Side-chain substitutions in an antibody Fv directed against ParE

The target was the plasmid stabilization system protein ParE from Bacteroidota, possibly a single domain of it: MNYRLVILPKAKAEMADAVDWYELQQTKLGKRFISCVDKLFNIILKNPFQFSEKTPPFREALVSKFPYLIIYQINGNEIIVYSVFHTSQNPESWQNL

The starting binder was an antibody Fv: VH: QVQLQESGPGLVEPSGTLSLTCAVSGGSISDAYGWTWVRQTPGTGLEWIGEIFLGRYISYNPSLKSRVTISVDKSKNQFSLKLSSVIAADTAAYYCARWNYSPRLTDYWGQGTLVTVSS VL: DIQMTQSPSSLSASVGDRVSITCRASQNVRSNLNWYQQKPGKAPKLLINAGKNLQSGVPSRVSGSGSGTDFTLTISSLQSEDFATYYCQQIYRPPWTFGQGTKVEIK

Backbone model:
């Protein structure tokens, strides 16, 4: 099945904020962050069911090397990314979407 | 301050390709924003065409997906729109924009350019 | 696609009037709705992000309310610079669809 990625505005805002924050800490660190996020998107696209529904109907996948979760749902052939969530923050920020 | 300027031919023949470029100054096309094309007609109003996010994640309006290409030229700090097989209904004002997804920040828009499809 | 319907299509008003514009989504968009102002020959200008977040430089007489499927833009005391066309846009699911616009004209 050919899935396509749909990144919602909240997730885009979180990715953008993270990239900006990491680039301020160290040159190219934001680029490394987004590279790890992109690798995880590709893993999800190959088999979106491999990560469990920890908070139904949402699935969670941990970004390698960074303390972020990709929060997504499968809707037909679409992988809807609701949040790219920092693991130290309150999960209620995305559970009420 | 970020500024956006559309450029390209104002007249396109039917069945031809509409081609526009948005030049970005005061910021980088690789910044974490939605680099967006929107068009406007009196009949259909405002219509989102598509966007590039982070200079790498492209999405298109499904109604135009078969005919539309959005691309980026990082060396010129520009992003572009191509719409193939144009018809009269593609006559519109075309805007490029930088959409900010954070509620704390604002959008930036070009001034728009009219493209007419006429035989 | 989520369809956005604005009401009214146009209205005539005087300086000092309170005006309200409604926007209805064809499905629940939570608070994911933007409002724009557009003057002739100009690009749209974002006024309100995500239902009620007033953008910098937008006067406090402009406010947004509502959630789910029904949203309202209110201008509490209309000024000469408020005569324009107003658009809503849902930002819940792509394609990011706009309402058809509401033209606010001087009486």
């Amino acid at each position: 099945m050919n899935y396509r990625l749909v990144i919602l505005p909240k997730a885009k805002a979180e990715m953008a904020d993270a990239v900006d924050w990491y680039e301020l800490q160290q040159t190219k660190l934001g680029k490394r962050f987004i590279s790890c996020v992109d690798k995880l998107f590709n893993i999800i696209l190959k088999n979106p069911f491999q990560f469990s529904e920890k908070t139904p109907p949402f699935r969670e996948a941990l970004v390698s090397k960074f303390p972020y979760l990709i929060i997504y749902q499968i809707n037909g052939n679409e992988i809807i990314v609701y949040s790219v969530f920092h693991t130290s923050q309150n999960p209620e920020s995305w559970q009420n979407l | 301050q970020v500024q956006l300027q559309e450029s390209g031919p104002g007249l396109v023949e039917p069945s031809g390709t509409l081609s526009l470029t948005c030049a970005v100054s005061g910021g980088s096309i690789s910044d974490a924003y939605g680099w967006t094309w929107v068009r406007q007609t009196p009949g259909t109003g405002l219509e989102w065409i598509g966007e590039i996010f982070l200079g790498r994640y492209i999405s298109y309006n499904p109604s135009l997906k078969s005919r539309v290409t959005i691309s980026v030229d990082k060396s010129k700090n520009q992003f572009s729109l191509k719409l193939s097989s144009v018809i009269a209904a593609d006559t519109a004002a075309y805007y490029c924009a930088r959409w900010n997804y954070s509620p704390r920040l604002t959008d930036y828009w070009g001034q728009g350019t009219l493209v007419t499809v006429s035989s | 696609d989520i369809q956005m319907t604005q009401s009214p299509s146009s209205l005539s008003a005087s300086v000092g009037d309170r005006v309200s514009i409604t926007c209805r989504a064809s499905q629940n968009v939570r608070s994911n709705l933007n409002w724009y102002q557009q003057k002739p020959g100009k690009a749209p200008k974002l006024l309100i992000n995500a239902g009620k977040n007033l953008q910098s430089g937008v006067p406090s007489r402009v406010s947004g309310s509502g959630s789910g499927t029904d949203f309202t833009l209110t201008i509490s005391s209309l000024q000469s610079e408020d005569f324009a066309t107003y658009y809503c846009q849902q930002i819940y699911r792509p394609p990011w669809t706009f309402g058809q616009g509401t033209k606010v004209e001087i009486k």

The site combined helical target residues, including K12, M15, A16, D17, D20, I34, D38 and F41, with a strand running from R4 to I7 and nearby L8, P9, Y82 and L97. Binder residues are labelled VH or VL and numbered sequentially along each chain. All structures and binding outcomes were estimated by computation, and none was measured. Each mutant was built from and compared with the template, the best design up to that point.

In this model, VH F53R appeared to leave the binder far worse at binding the target. The phenylalanine, in CDR-H2, had packed against target K12 and M15, whereas the mutant could not be placed reliably. Arginine probably suited this spot poorly, bringing a positive charge up to a lysine.

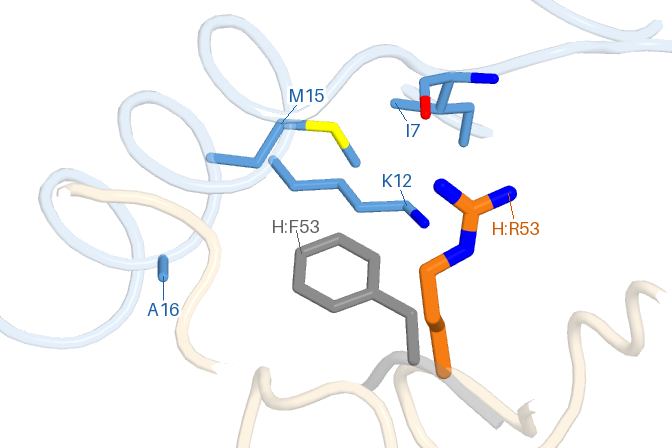
VH F53R overlaid on the template's pose near target I7, K12, M15 and A16, with the old side chain gray, the new one orange and the target's residues blue. Dashes in these pictures mark polar contacts in a single prediction; only those that persist from model to model count as bonds in the text.

With VH R56M, VH Y101E and VL Y92I, the binder was expected to bind less tightly. VH M56 packed on target D38, which the arginine had only grazed, and VL position 92 stayed marginal to target L8. In CDR-H3, VH Y101 had covered target P9, K12 and A13, but glutamate reached only P9. Losing the broad ring may have mattered, though its effect was not isolated.

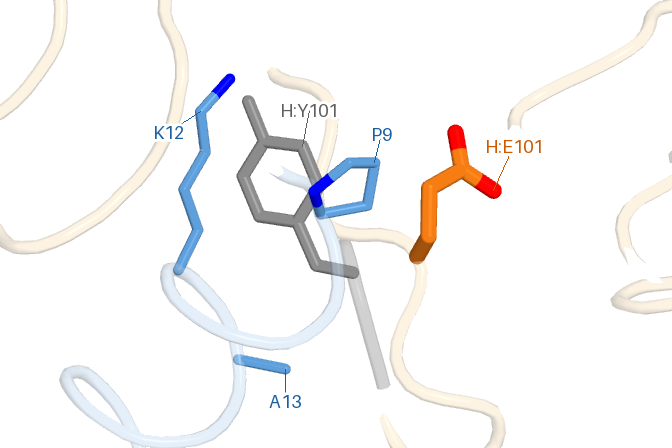
VH Y101E beside target P9, K12 and A13.

After VH Y57G, Y101I and R104K, the binder showed a large loss in predicted affinity, and no dependable complex emerged. VH Y57 had packed on target I7 and F41 and hydrogen-bonded to D38, while VH R104 had formed a salt bridge with target D17. Removing two contacting aromatic rings at once was a plausible cause.

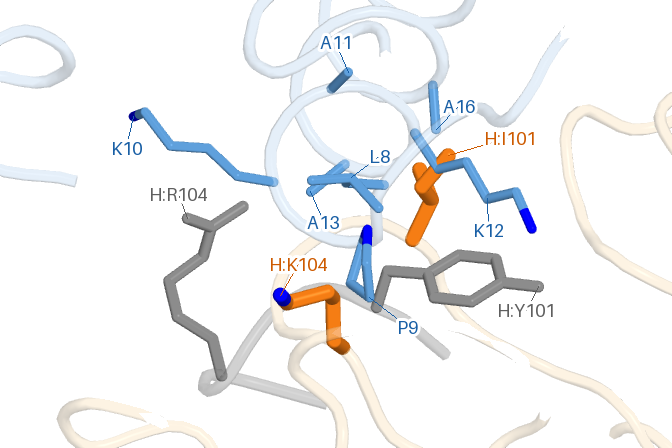
VH Y101I and R104K overlaid on the template's pose near target P9, K12, A13 and A16.

VH F53V appeared to make the modelled binder much worse at binding, with no convincing pose. Valine kept the position hydrophobic, so hydrophobicity alone was evidently insufficient. Its short, branched side chain probably could not span target K12 and M15 as the ring had.

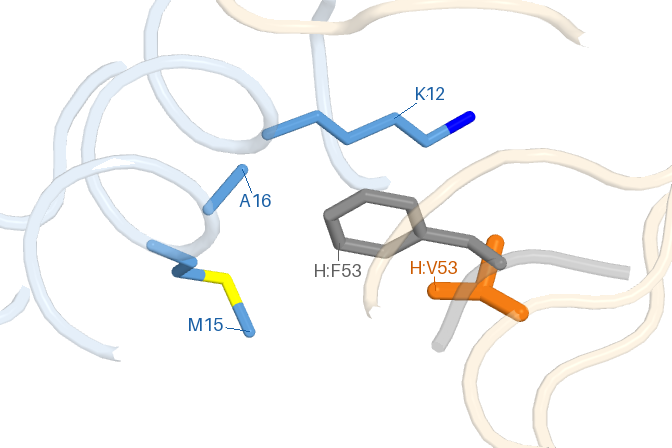
VH F53V overlaid on the template's pose near target K12, M15 and A16.

With VH L54P, the binder was expected to bind far less tightly. The leucine had rested on target I34, and the mutant's position on the target was uncertain. Proline both shortens the side chain and restricts the backbone, so it may also have distorted CDR-H2.

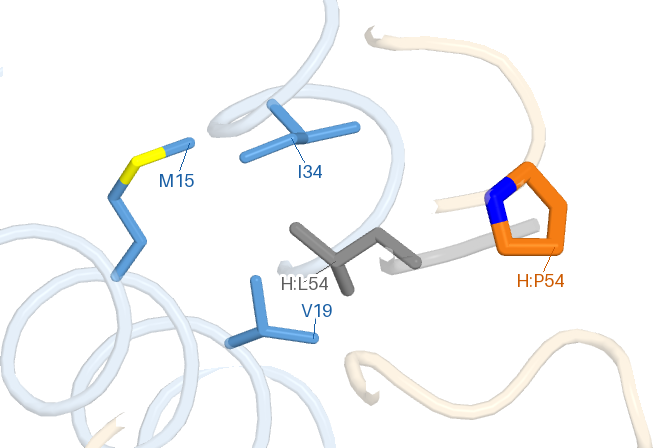
VH L54P overlaid on the template's pose near target M15, V19 and I34.

After VH Y57N, predicted affinity fell below that of the template. Asparagine only brushed target L5 and I7, giving up the tyrosine's packing and its hydrogen bond to target D38. VH A32 shifted from target A16 to I34, VH Y33 met A16, and VH L54 reached F41. These adjustments apparently could not replace a large ring on a hydrophobic patch.

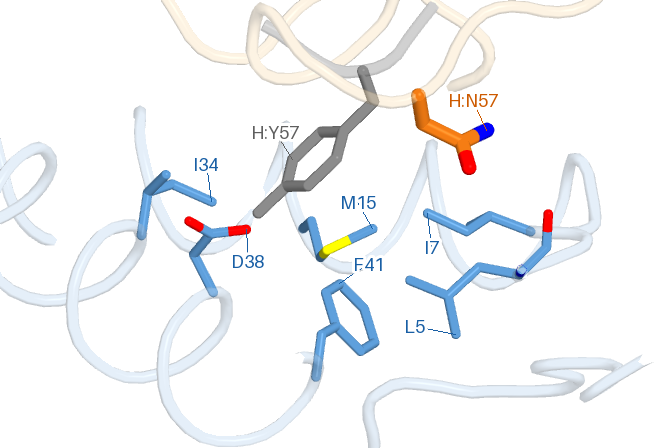
VH Y57N among target L5, I7, D38 and F41.

In this model, VL R30I left the binder about as good at binding as before. The CDR-L1 arginine had packed on target L97, while isoleucine just skimmed N96. VH A32 again moved from target A16 to I34, and VH L54 met F41. The contact with the target's C terminus seemed dispensable, and the template remained the starting design.

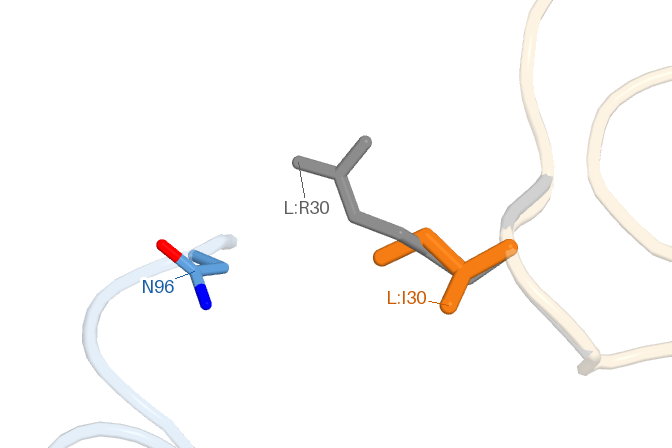
VL R30I near target N96, with the template overlaid on the mutant's pose.

With VH R104G, the binder was expected to bind more tightly. The arginine's salt bridge to target D17 disappeared and glycine made no lasting contact, so the contacts did not explain the gain. Glycine may have allowed CDR-H3 a more favorable conformation. This mutant became the template.

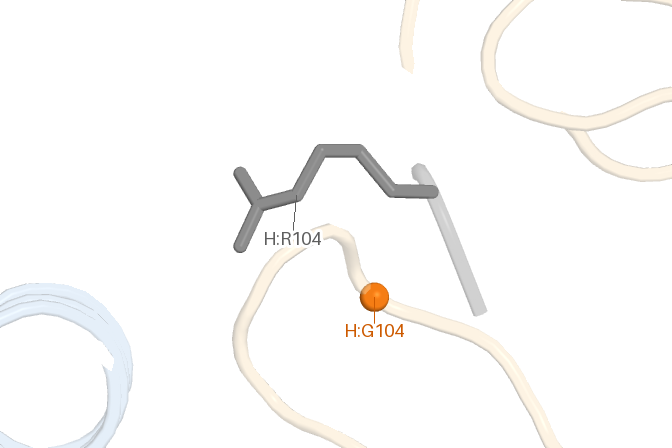
VH R104G, with the earlier template overlaid on the mutant's pose and no target residue near enough to draw.

After VH A32P, L54T and N100R, the binder showed a loss in predicted affinity. In CDR-H1, the proline added target V19 to the alanine's contact with A16. VH R100, replacing a residue with no stable contact, packed on target A16 and formed salt bridges with D17 and D20. VH T54, however, lost the leucine's hold on target I34. That hydrophobic contact may have been worth more than the new charge pairs, since exposed salt bridges must compete with water.

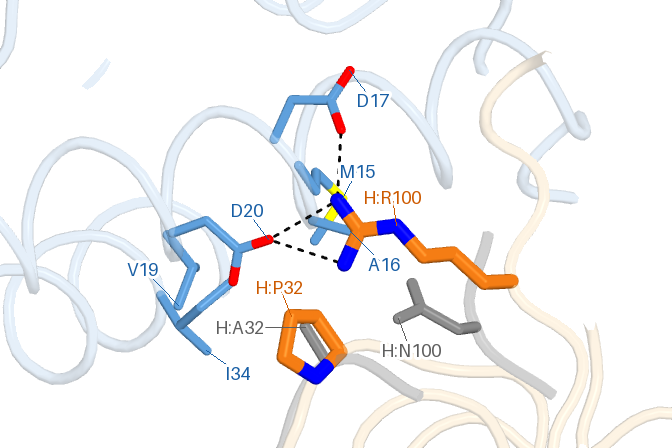
VH A32P and N100R facing target A16, D17, V19 and D20.

In this model, VH A32P, G34D and Y57W together appeared to improve binding. VH P32 packed on target A16, V19 and I34. VH D34 packed and formed a salt bridge with target K12, where glycine had offered nothing. VH W57 kept the tyrosine's contacts with target L5, I7 and F41 and a hydrogen bond to D38, and extended to N42 and L45, as befits a larger ring that can still donate a hydrogen bond. VH F53 gained target I7, while VH Y101 lost A13. No substitution could be credited alone, and all three entered the template.

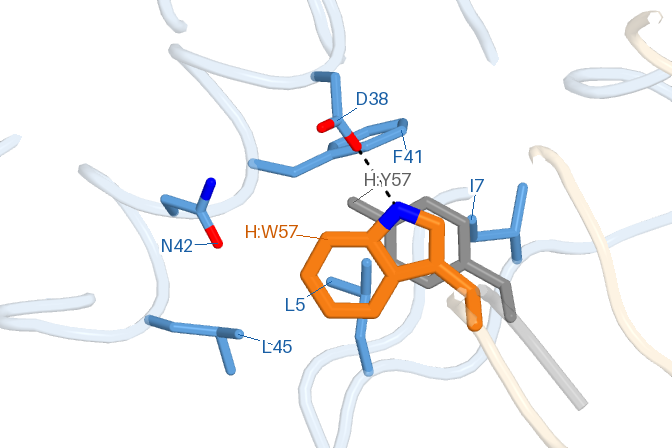
VH Y57W against target L5, I7, D38, F41, N42 and L45.

With VH I58R, S59N and L105K, tighter binding was expected. None of the original residues had held a steady contact. VH N59 now hydrogen-bonded to target R4, which VH R58 only grazed, and VH K105 paired with target D20. Framework residue VH K65 also no longer lay close to the like charge of target R4. Better polar matching at the edges of the site probably helped, and the three were carried forward together.

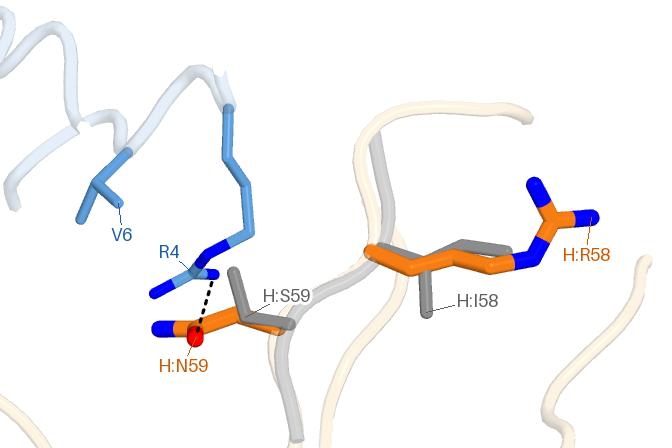
VH S59N and I58R near target R4 and V6.

After VH P32L, VH Y33M and VL R93V, predicted affinity dropped far below the template's. VH L32 kept the proline's partners and added target M15, and VL R30 packed on target L97. However, VH M33 lost the tyrosine's contact with target A16, and VL V93, in CDR-L3, lost the arginine's packing on target L8 and Y82. Those losses, or the removal of proline's rigidity, may have outweighed the added packing.

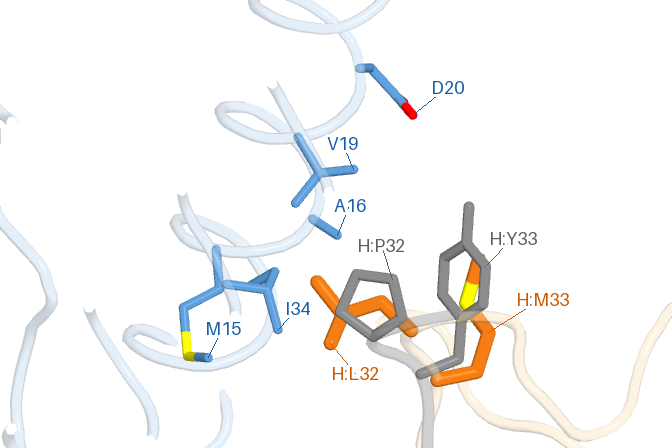
VH P32L and Y33M near target M15, A16, V19, D20 and I34.

VL W96G appeared to leave the modelled binder no better or worse at binding. The tryptophan had packed on target P9, and glycine put nothing in its place. Despite its size, this ring seemed to contribute little, perhaps because VH Y101 also covered target P9. The substitution was not kept.

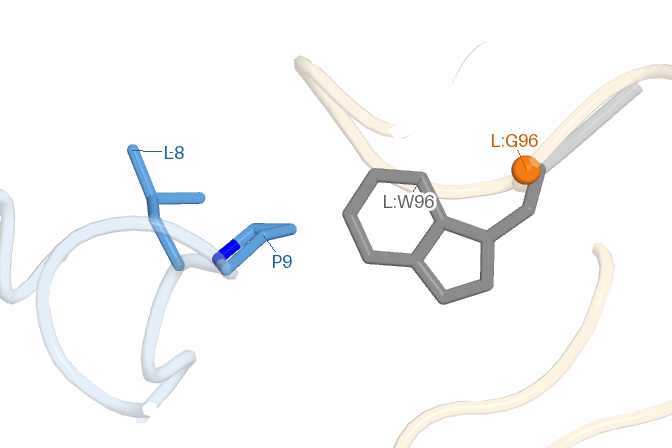
VL W96G beside target L8 and P9.

With VH D34E, VH Y101L and VL R30D, the binder was expected to bind much less tightly. VH E34 preserved the salt bridge to target K12, but VH L101 kept only target P9 and let go of K12. VL D30 lost the arginine's hydrogen bond to the backbone of target L97, the chain's negatively charged end. VL R93 left target L8, and VH K65 again approached target R4. New bonds from VH S102 to the target A13 backbone and from VH K105 to target D17 did not compensate. Every replacement of VH Y101 so far had accompanied a predicted loss, though always alongside other substitutions.

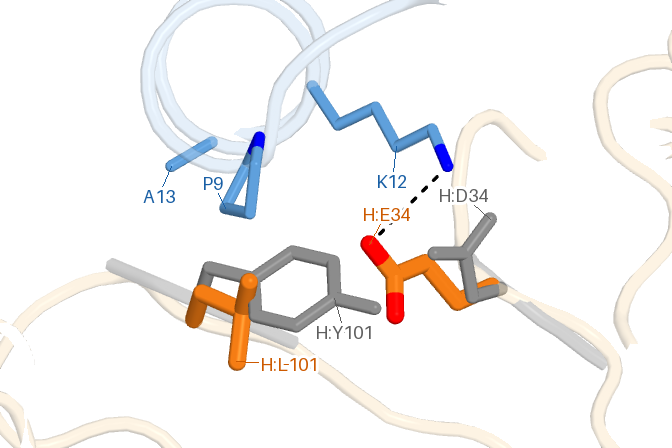
VH Y101L and D34E near target P9, K12 and A13.

After VH F53D, N59Q and S102W, the binder showed a steep loss in predicted affinity. VH D53 abandoned target I7, K12 and M15 for a salt bridge with K31. VH Q59 lost the bond to target R4, and VH W102 exchanged the serine's hydrogen bond to target D17 for packing on target R32, C36 and K65. VH D34 and W57 also lost their packing on target K12 and I7, respectively. Such different partners suggested that the Fv had slid away from its original site.

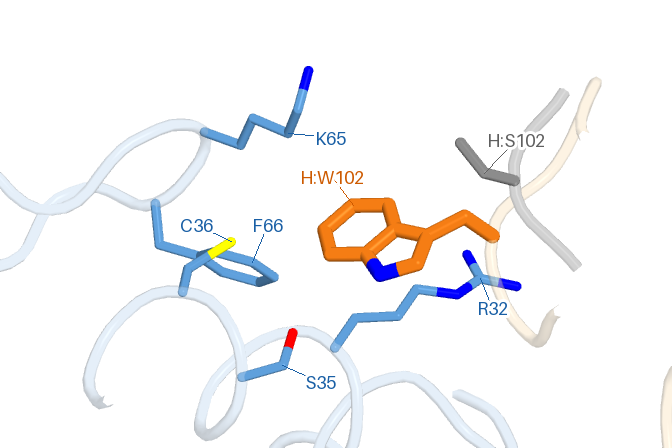
VH S102W near target R32, S35, C36, K65 and F66, with the template overlaid on the mutant's pose.

In this model, VH E51A, F53G and S102V appeared to weaken binding greatly, leaving no trustworthy pose. The substitutions removed the VH E51 salt bridge to target K12, the VH F53 ring and the hydroxyl that had bonded to target D17. Loss of the ring might have sufficed, so the importance of the other two remained unresolved.

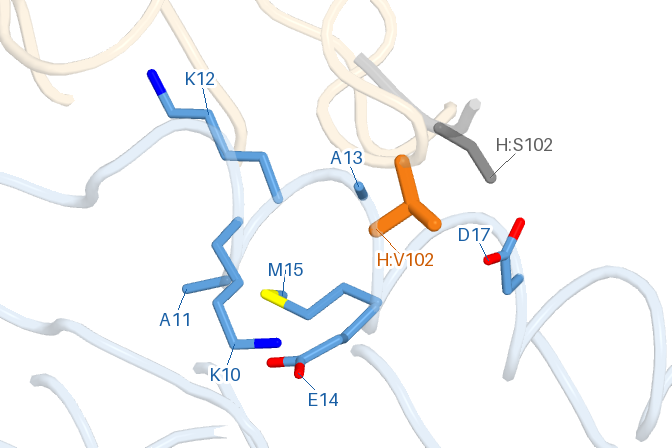
VH S102V overlaid on the template's pose near target K12, A13, E14 and D17.

With VH F53P, the binder was expected to bind less tightly. Proline retained target K12 but lost I7 and M15. VH L54 took up target M15 and VH R56 packed on target D38, while VL R93 lost target Y82. This partial cover by neighbors, in a template with more contacts, may explain why the penalty was milder than with valine or arginine.

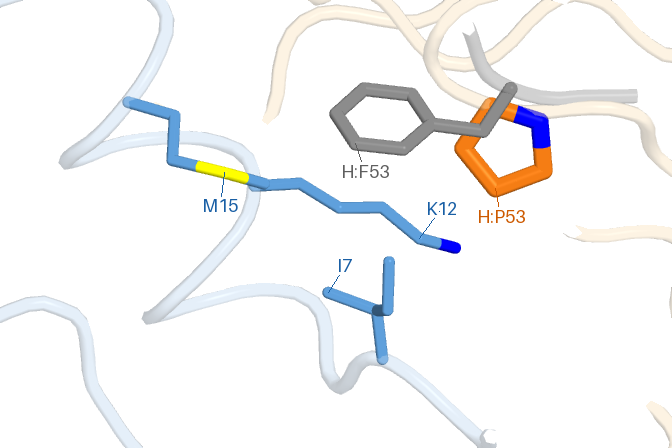
VH F53P beside target I7, K12 and M15.

After VH P32K, predicted affinity was far lower than the template's. Lysine formed a salt bridge with target D20 but gave up the proline's packing on A16, V19 and I34. VH Y33 lost target A16. VH R56 and W57 moved onto target I34, with W57 also meeting M15, and lost their hold on target N42 and L45, respectively. A charge pair seemed a poor exchange for a compact nonpolar fit.

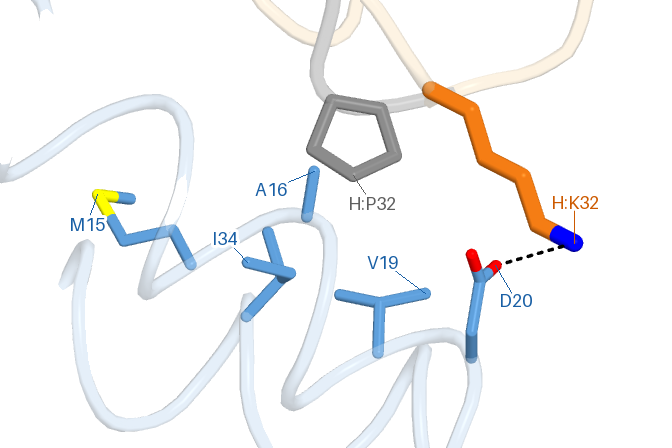
VH P32K near target M15, A16, V19, D20 and I34.

The best design overall carried VH A32P, G34D, Y57W, I58R, S59N, R104G and L105K, with VL unchanged. Its interface was modelled with confidence, and it was predicted to bind far better than the starting Fv: VH: QVQLQESGPGLVEPSGTLSLTCAVSGGSISDPYDWTWVRQTPGTGLEWIGEIFLGRWRNYNPSLKSRVTISVDKSKNQFSLKLSSVIAADTAAYYCARWNYSPGKTDYWGQGTLVTVSS VL: DIQMTQSPSSLSASVGDRVSITCRASQNVRSNLNWYQQKPGKAPKLLINAGKNLQSGVPSRVSGSGSGTDFTLTISSLQSEDFATYYCQQIYRPPWTFGQGTKVEIK

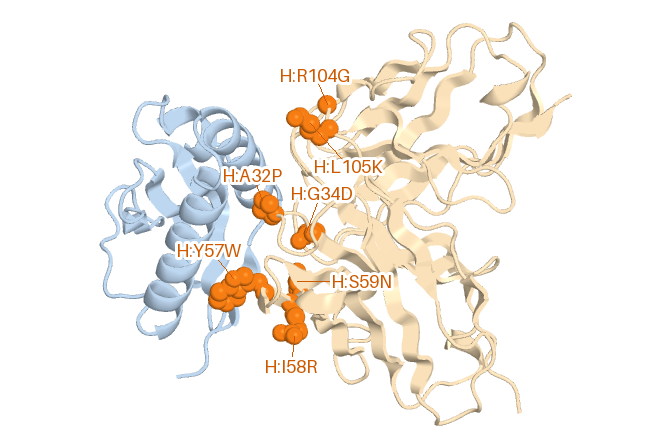
The final complex, with the target pale blue, the binder pale orange and side chains that differ from the start as orange spheres.

The predictions favored an interface built on hydrophobic packing by VH. The clearest preferences were phenylalanine at VH 53, across target I7, K12 and M15, and a large aromatic hydrogen-bond donor at VH 57, over target L5, I7, F41 and L45 and bonded to D38. They also favored leucine at VH 54 against target I34 and a compact nonpolar residue at VH 32 against target A16, V19 and I34. Evidence from combined substitutions supported keeping VH Y33, VH Y101 and VL R93.

Around this core, the favored design offered acidic VH D34 and E51 to target K12, VH N59 to target R4, VH S102 to target D17 and VH K105 to target D20, although none was tested alone. Glycine was preferred to arginine at VH 104, while VL R30 and W96 each tolerated a substitution. The predictions argued against shrinking the rings at VH 53 and 57, placing proline at VH 53 or 54, and trading hydrophobic packing for a salt bridge.